The starting design is a nanobody of 121 residues, and it has no well-defined way of sitting on its target, the putative uncharacterized protein Rv0095c from Mycobacterium tuberculosis. None of the binders here has been made or assayed; all structures and effects on binding are computed.

The target sequence is: MLANSREELVEVFDALDADLDRLDEVSFEVLSTPERLRSLERLECLARRLPAAQHTLINQLDTQASEEELGGTLCCALANRLRITKPEAGRRSAEAKP

The starting nanobody is: EVQLLESGGGLVQPGGSLRLSCAASGFTIKYYALSWVRQAPGKGPEWVSGIRGSRGIIYYADSVKGRFTISRDNSKNTLYLQMNSLRAEDTAVYYCARTSQFFEEFWFVYRGQGTLVTVSS

Structure prediction before any mutation:
């Protein structure tokens, strides 16, 4: 179910930030080797789920934002705002296309 | 369900002190931005103080710096505001709020019903 209001979006991102803060505080020292491996798998799965939201946002920027609003081309804007290289910005833009 | 319940308001003379409490439920306050916001009669809301995240970074409005102290007890899921050297202009309803500054705008996501502080001779 997608969020329908600005307040709902704020709540979603604040909850994600809170959980990442919590994750920064955990210790994995109590885990066995199999449990640490499972934890890595879960983190990898979570990381693979984030691109869908990124692709949606990148597509909306690509189709709805002017270069004046972006301060340049989409690729340059992504590189600057996300602090990534231009090749990486290009790759993410290509992956976001339908 | 997120709930915030303020208490500790009352009538106090200028120069006096009060301690406000805010009992939170439905979320762990340690990981969120919490603020005290006040609203004087006939005026808009004024942000007073905030504490953010697990590191507990604290902010104050200039009008209360040196007189008010925000704190929290994460084990009781409770936020506090110690108000010292109270002045007549501090008279307001004080709200405890969960806040966010996510889209370059300051957002009040949830807030309580408020507790009245009256500073008067």
């Amino acid at each position: 179910m997608l969020a329908n209001s600005r307040e709902e979006l704020v709540e979603v991102f604040d909850a994600l930030d809170a959980d990442l803060d919590r994750l920064d505080e955990v210790s994995f020292e109590v885990l066995s080797t199999p449990e640490r491996l499972r934890s890595l798998e879960r983190l990898e799965c979570l990381a693979r789920r984030l691109p869908a939201a990124q692709h949606t946002l990148i597509n909306q920027l690509d189709t709805q934002a002017s270069e004046e609003e972006l301060g340049g081309t989409l690729c340059c804007a992504l590189a600057n705002r996300l602090r990534i290289t231009k090749p990486e910005a290009g790759r993410r833009s290509a992956e976001a296309k339908p | 369900e997120v709930q915030l319940l303020e208490s500790g308001g009352g009538l106090v003379q200028p120069g006096g002190s009060l301690r406000l409490s805010c009992a939170a439920s439905g979320f762990t306050i340690k990981y969120y931005a919490l603020s005290w916001v006040r609203q004087a009669p006939g005026k808009g809301p004024e942000w007073v103080s905030g504490i953010r995240g697990s590191r507990g970074i604290i902010y104050y409005a200039d009008s209360v710096k040196g007189r008010f102290t925000i704190s929290r007890d994460n084990s009781k899921n409770t936020l506090y505001l110690q108000m010292n050297s109270l002045r007549a202009e501090d008279t307001a309803v004080y709200y405890c709020a969960r806040t966010s500054q996510f889209f370059e705008e300051f957002w009040f996501v949830y807030r309580g019903q408020g507790t009245l502080v009256t500073v008067s001779s």

Residues are numbered sequentially along each chain, without an antibody numbering scheme. Each candidate is made by editing the binding loops (CDR1, CDR2 and CDR3) of the best design so far, which we call the template.

In the K30N/S100K variant, the predicted interaction with the target is weakened. The edits remove a positive charge from CDR1 and put one in place of a small serine in CDR3. Neither design settles into a reliable position, so contacts cannot explain the loss. The starting design remains the template.

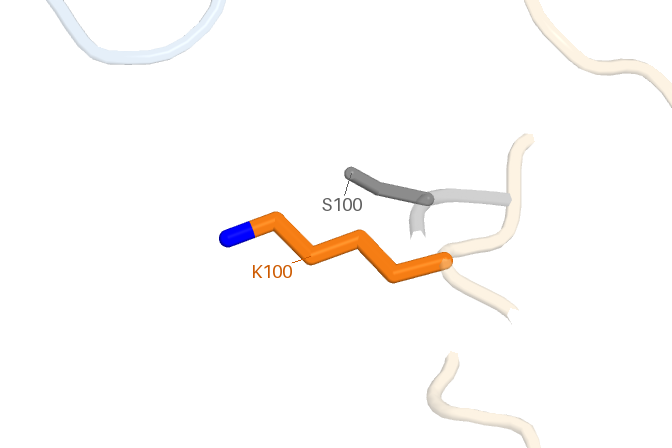
S100K, with the old binder laid onto the new pose and no target residue near enough to draw; close-ups show old side chains in gray, new ones in orange and target residues in blue. Only one of the repeated predictions is pictured each time, with dashes for its possible hydrogen bonds; only those that persist from model to model count as bonds in the text.

The binder with T28W/S54H should bind slightly less avidly than the template. Two small hydroxyl side chains, in CDR1 and CDR2, give way to aromatic rings. The added surface brings no definite binding mode, and both edits are dropped.

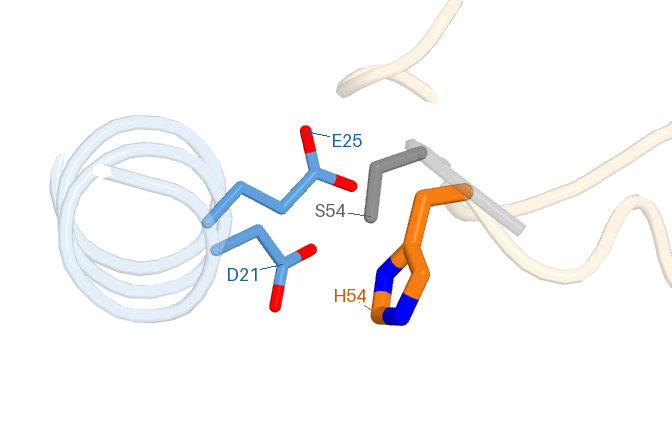
S54H, with target residues Asp21 and Glu25.

From what the model says, F102Y/V109K likely has little effect on binding. CDR3 gains a hydroxyl on one ring and a charge in place of a valine, but its placement stays uncertain. The template is unchanged.

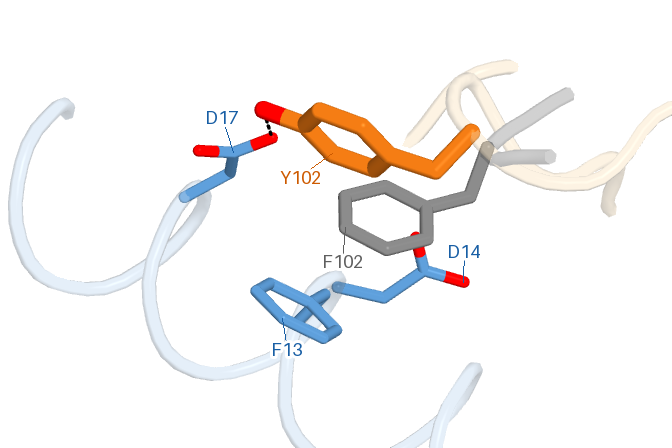
F102Y, with Phe13, Asp14 and Asp17 of the target.

With Y31Q/Y110H, the computed interaction is weakened. CDR1 and CDR3 each lose a tyrosine, a residue that can both pack and form hydrogen bonds. That may be the cost, but there is no dependable complex in which to check. Both tyrosines stay.

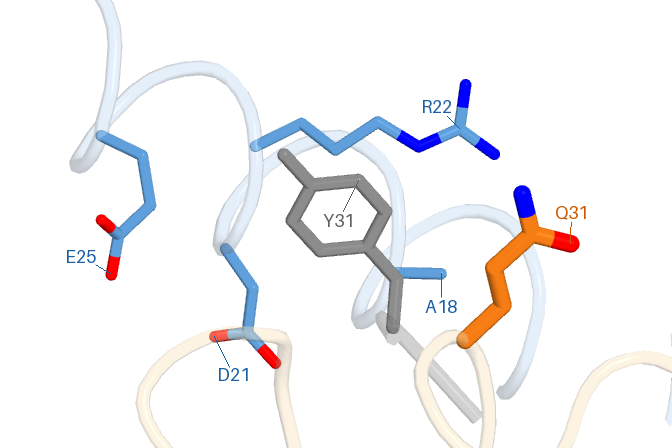
Y31Q, with target residues Ala18, Asp21, Arg22 and Glu25.

The binder with F102Y alone should bind less avidly than the template, and it is set aside. The same edit is about neutral alongside V109K, which suggests that the lysine offsets it there. With the binder's position unresolved, we cannot say how.

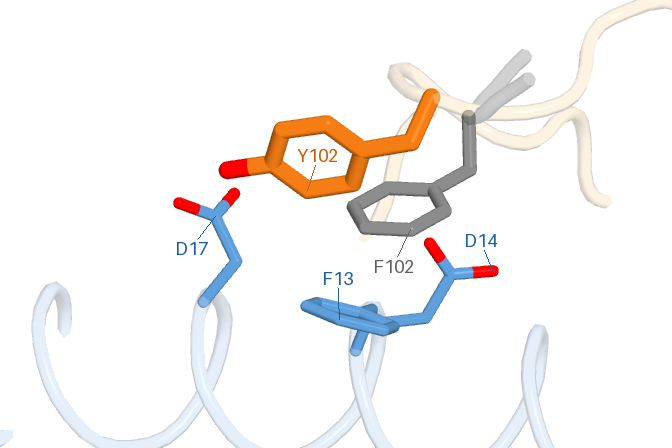
F102Y as a single edit, with the target's Phe13, Asp14 and Asp17.

According to the model, T28H/V109R likely leaves binding about where it is. Histidine enters CDR1 and another positive side chain is tried at binder position 109, still without a settled orientation. Neither edit is kept.

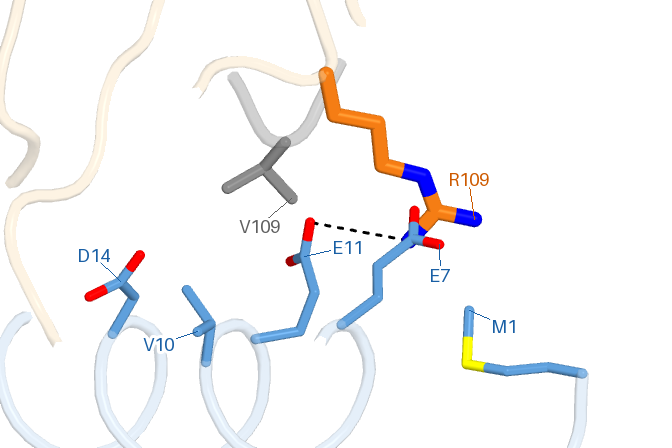
V109R, with target residues Met1, Glu7, Val10, Glu11 and Asp14.

In the F103L/Y110K variant, the modelled interaction is weakened. CDR3 gives up two aromatic rings, and there are no trustworthy contacts to tell us which edit matters. The candidate is discarded.

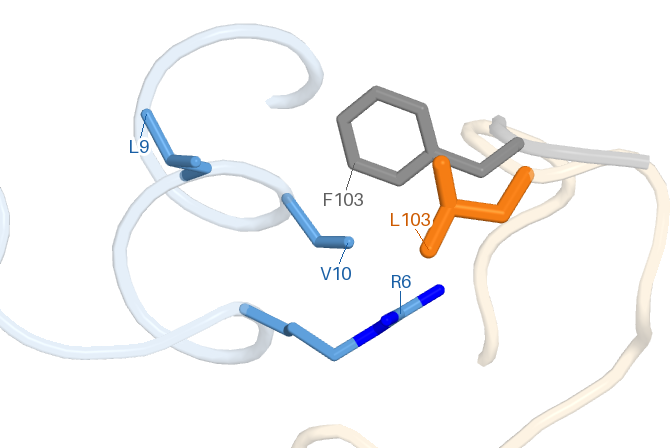
F103L, with Arg6, Leu9 and Val10 of the target.

The binder with F102Q/W107F should bind about as avidly as the template. In CDR3, one ring becomes a polar amide and another shrinks. The binder still finds no clear seat, and we continue from the starting design.

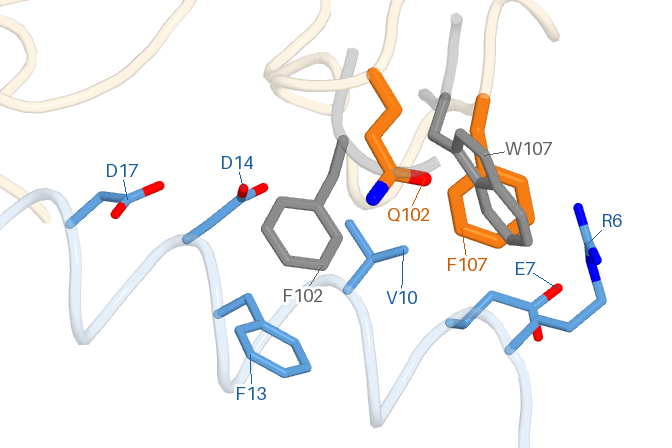
W107F and F102Q, with target residues Arg6, Glu7, Val10, Phe13, Asp14 and Asp17.

From what the model says, W107Y/V109L likely enhances binding. The nanobody now takes a defined position against a helix near the start of the target chain. Its Tyr107 forms a hydrogen bond with target Arg6 and lies against Glu7 and Val10, while its Leu109 also meets Val10.

A plausible reading is that ring and leucine together shield the hydrophobic valine, while tyrosine's polar end suits the charged surroundings. This comparison cannot divide the credit between them. Both edits enter the template.

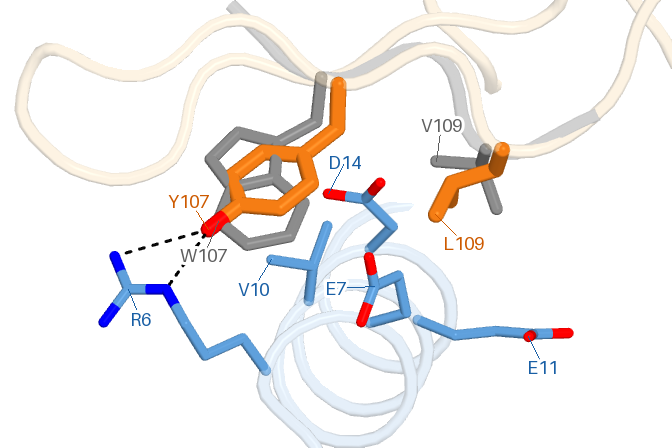
W107Y and V109L, with the target's Arg6, Glu7, Val10, Glu11 and Asp14.

In the S54K variant, the predicted interaction is strengthened. In the template, Ser54 of CDR2 makes hydrogen bonds to target Asp21, including one through the backbone. Lysine gives these up, rests along Asp21 and forms a salt bridge with target Asp24. This edit stands alone, so the gain is its own, probably because a long, positive side chain suits this acidic stretch of helix. Lys54 is carried forward.

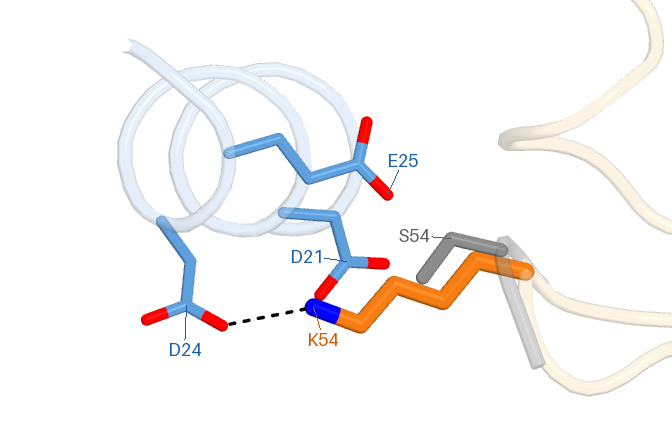
S54K, with target residues Asp21, Asp24 and Glu25.

The binder with E105Y/L109V should bind less avidly than the template. Binder Glu105 forms a salt bridge with target Arg6, whereas tyrosine there finds no lasting partner. Leu109 rests against target Glu7 and Val10, whereas the shorter valine only grazes Val10, Glu11 and Asp14.

The disturbance spreads along CDR3. Ser100 loses its hydrogen bond to target Asp14, and Tyr107 loses both its bond to Arg6 and its packing against Glu7. A new backbone hydrogen bond between binder Gln101 and Asp14 apparently does not compensate. Either edit could be responsible, and neither is kept.

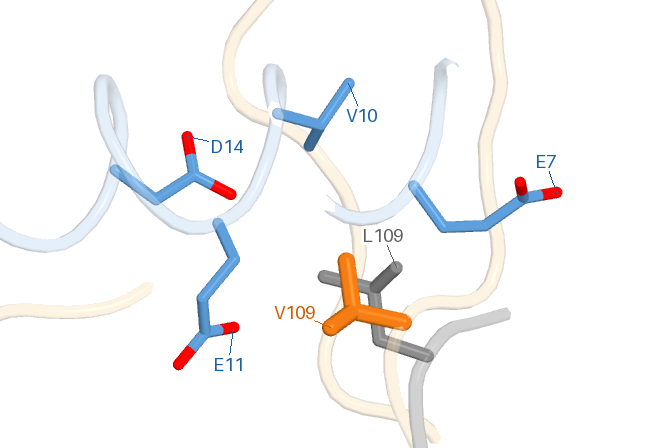
L109V, with Glu7, Val10, Glu11 and Asp14 of the target.

The model indicates that T28E/Y31E likely diminishes binding greatly. In the template's CDR1, Thr28 merely brushes target Arg22, but Tyr31 spreads over Ala18, Asp21, Arg22 and Glu25 and forms a hydrogen bond with Glu25. With the two glutamates, the defined binding mode disappears. Losing the ring and bringing negative charge toward an acidic surface are both plausible causes. The template stands.

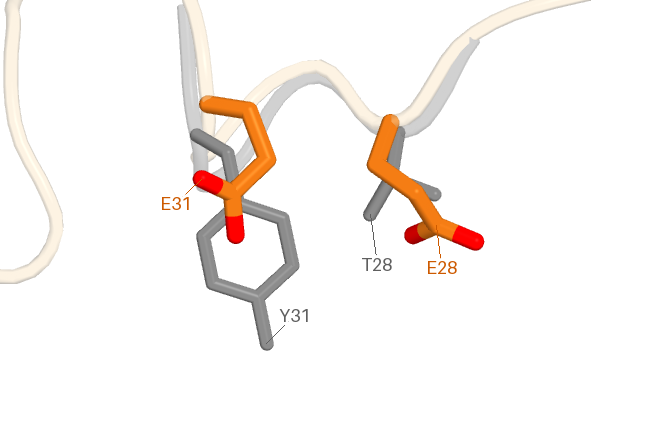
Y31E and T28E, with the old binder laid onto the new pose and no target residue close enough to show.

In the R52D/Q101H variant, the computed interaction is slightly strengthened. Neither position, in CDR2 or CDR3, holds a persistent contact before or after. The visible change is at binder Lys54, which gains packing and a salt bridge with target Glu25. The effect may therefore be indirect, through loop shape or local charge. Both edits join the template.

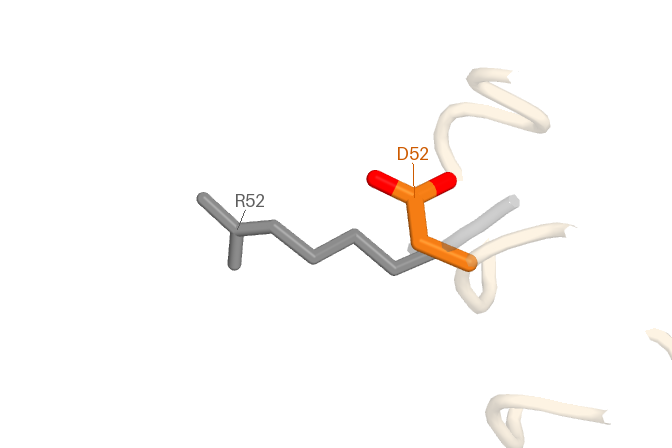
R52D, with no target residue near enough to draw.

The binder with L109I should bind slightly less avidly than the template. Isoleucine keeps the contact with target Val10 but exchanges Glu7 for Glu11. Elsewhere, binder Tyr32 and Phe103 gain contact with target Ala15 and Arg6 respectively, while Lys54 loses its packing against Asp21 and its hold on Glu25. The two isomers differ only in branching, so a small change of shape in CDR3 may shift the binder enough to affect CDR2. Leucine stays.

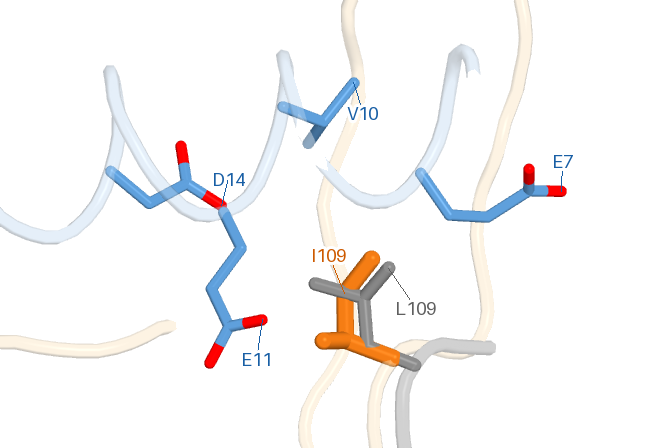
L109I, with target residues Glu7, Val10, Glu11 and Asp14.

From what the model says, F102Y/Y107F likely makes little difference to binding. Either ring at binder position 102 lies against target Val10 and Phe13. Phe107 cannot make tyrosine's hydrogen bond to target Arg6, but it packs against that arginine and still covers Glu7 and Val10. Binder Lys54 moves its salt bridge from Glu25 to Asp21, and Tyr32 picks up Ala15. The ring at 107 seems to matter more than its hydroxyl, although the two edits could be cancelling out. The template is retained.

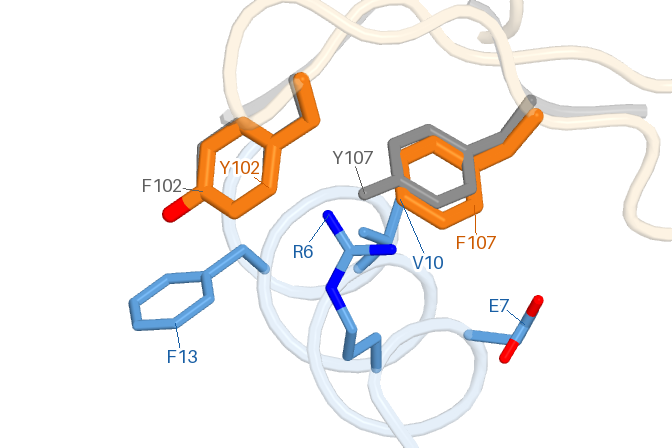
Y107F and F102Y, with the target's Arg6, Glu7, Val10 and Phe13.

With T28P/L109F, the predicted interaction is weakened. Proline removes the hydrogen bond that binder Thr28 makes to target Arg22 in this template. Phe109 keeps leucine's contacts and adds target Glu11, while binder Tyr32 gains Ala15 and Tyr107 gains packing against Arg6.

Against this, Tyr32 comes away from target Asp14, Phe102 from Phe13, and Phe103 from Val10. The larger ring may make room for itself at its neighbors' expense, though proline's share is not isolated. The candidate is dropped.

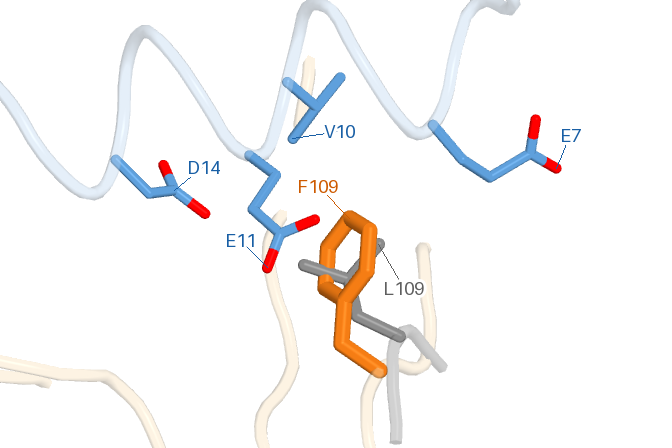
L109F, with target residues Glu7, Val10, Glu11 and Asp14.

The binder with S100R/F103T should bind far less avidly than the template. Its Ser100 had supplied a hydrogen bond to target Asp14 and its Phe103 had helped cover Val10; after the edits, the binder cannot be placed reliably at all. Arginine can pair with aspartate in principle, but it may be too large for the space that serine occupies, and threonine offers much less hydrophobic surface than phenylalanine. Neither edit goes forward.

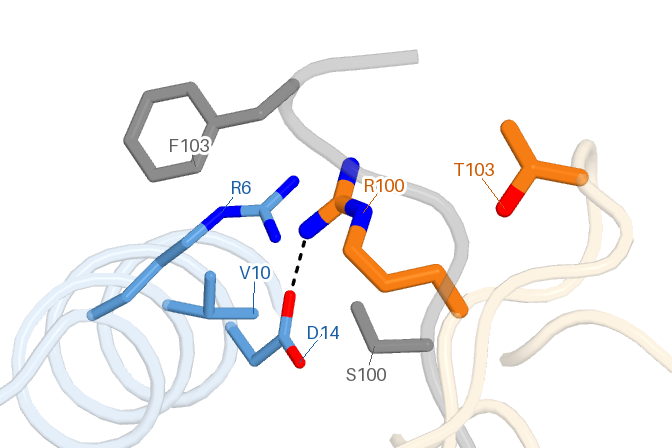
S100R and F103T, with Arg6, Val10 and Asp14 of the target.

According to the model, F102Y/L109F likely diminishes binding. Binder Tyr102 stays on target Val10 and Phe13 and adds a hydrogen bond to Asp17, while Phe109 again adds Glu11. Binder Lys54, however, leaves Asp21 and Glu25 to pair with Asp17. Both candidates containing Phe109 fare worse, which casts suspicion on its bulk, although F102Y alone is also unfavorable in the starting design. Extra contacts at the edited positions need not improve the whole interface, and the template stays as it is.

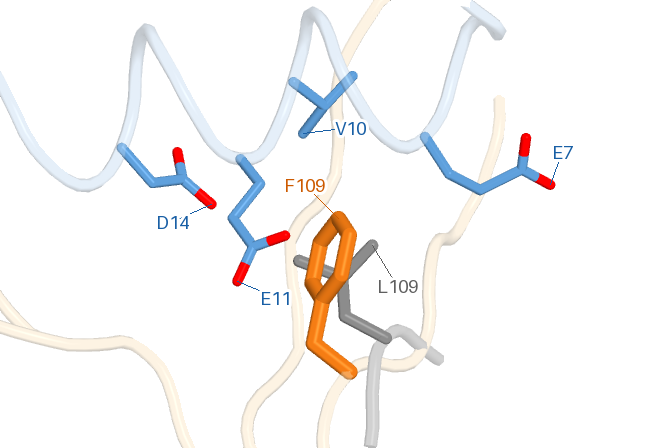
L109F in the F102Y/L109F candidate, with target residues Glu7, Val10, Glu11 and Asp14.

In the T28P/F102E variant, the modelled interaction is slightly strengthened. Binder Pro28 only skims target Arg22, where threonine makes a hydrogen bond, and Glu102 keeps the contact with Val10 but loses Phe13. The gains lie elsewhere, with binder Tyr32 against target Ala15 and Tyr107 against Arg6. Those same gains appear with T28P/L109F, so the contacts do not really explain the improvement. Both edits are kept.

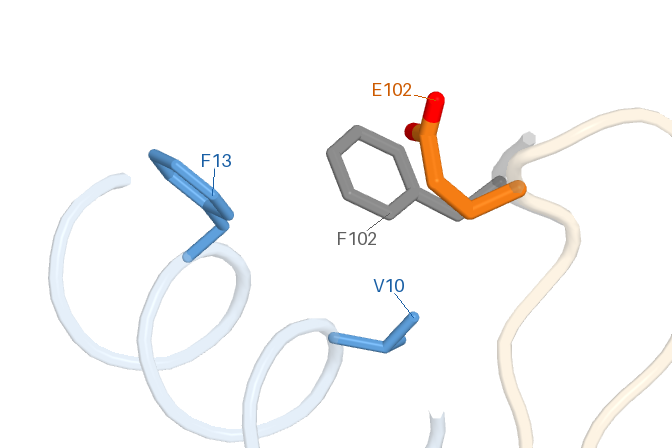
F102E, with the target's Val10 and Phe13.

This candidate is the best design overall, differing from the start by T28P/R52D/S54K/Q101H/F102E/W107Y/V109L. It is predicted to bind far better than the starting nanobody, with moderate confidence in the modelled interface.

Its sequence is: EVQLLESGGGLVQPGGSLRLSCAASGFPIKYYALSWVRQAPGKGPEWVSGIDGKRGIIYYADSVKGRFTISRDNSKNTLYLQMNSLRAEDTAVYYCARTSHEFEEFYFLYRGQGTLVTVSS

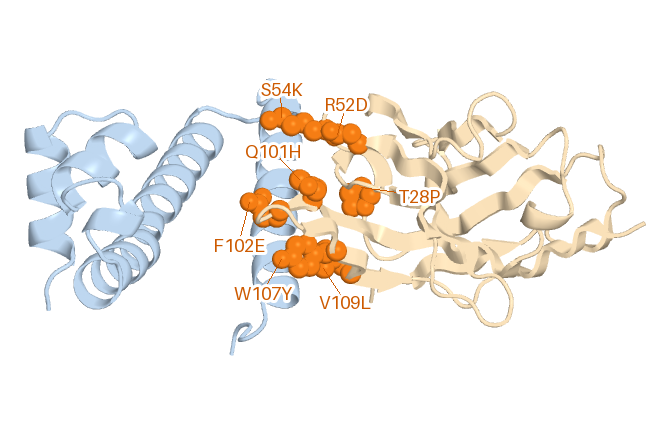
The whole final complex, with the target in pale blue, the binder in pale orange and the side chains that differ from the start as orange spheres.

The predictions favor a binder that follows the target's helical surface from Arg6 to Glu25, covering hydrophobic Val10 and supplying partners for the acidic residues beyond it. Around Val10, they favor aromatic rings at binder positions 103 and 107 and leucine at 109. Tyrosine is the retained residue at 107, though phenylalanine appears tolerated. Position 102 also touches Val10 but need not be aromatic.

In the middle of the site, the favored design pairs binder Arg98 with target Glu11 in a salt bridge, and Tyr110 packs against and hydrogen-bonds to the same glutamate. Its small Ser100 bonds to target Asp14, and Tyr32 covers Asp14, Ala15 and Ala18. At the far end, it lays Tyr31 across the helix, with Lys30 bridging to target Glu25. Lysine is also favored at 54, although its salt bridges vary between designs and the final model shows only packing against Asp21.

The predictions discourage changing the size or branching of Leu109, putting glutamates at 28 and 31, combining a bulky residue at 100 with a small one at 103, and replacing Tyr31 or Tyr110. Most of these warnings come from paired edits, so they apply most firmly to the combinations tried.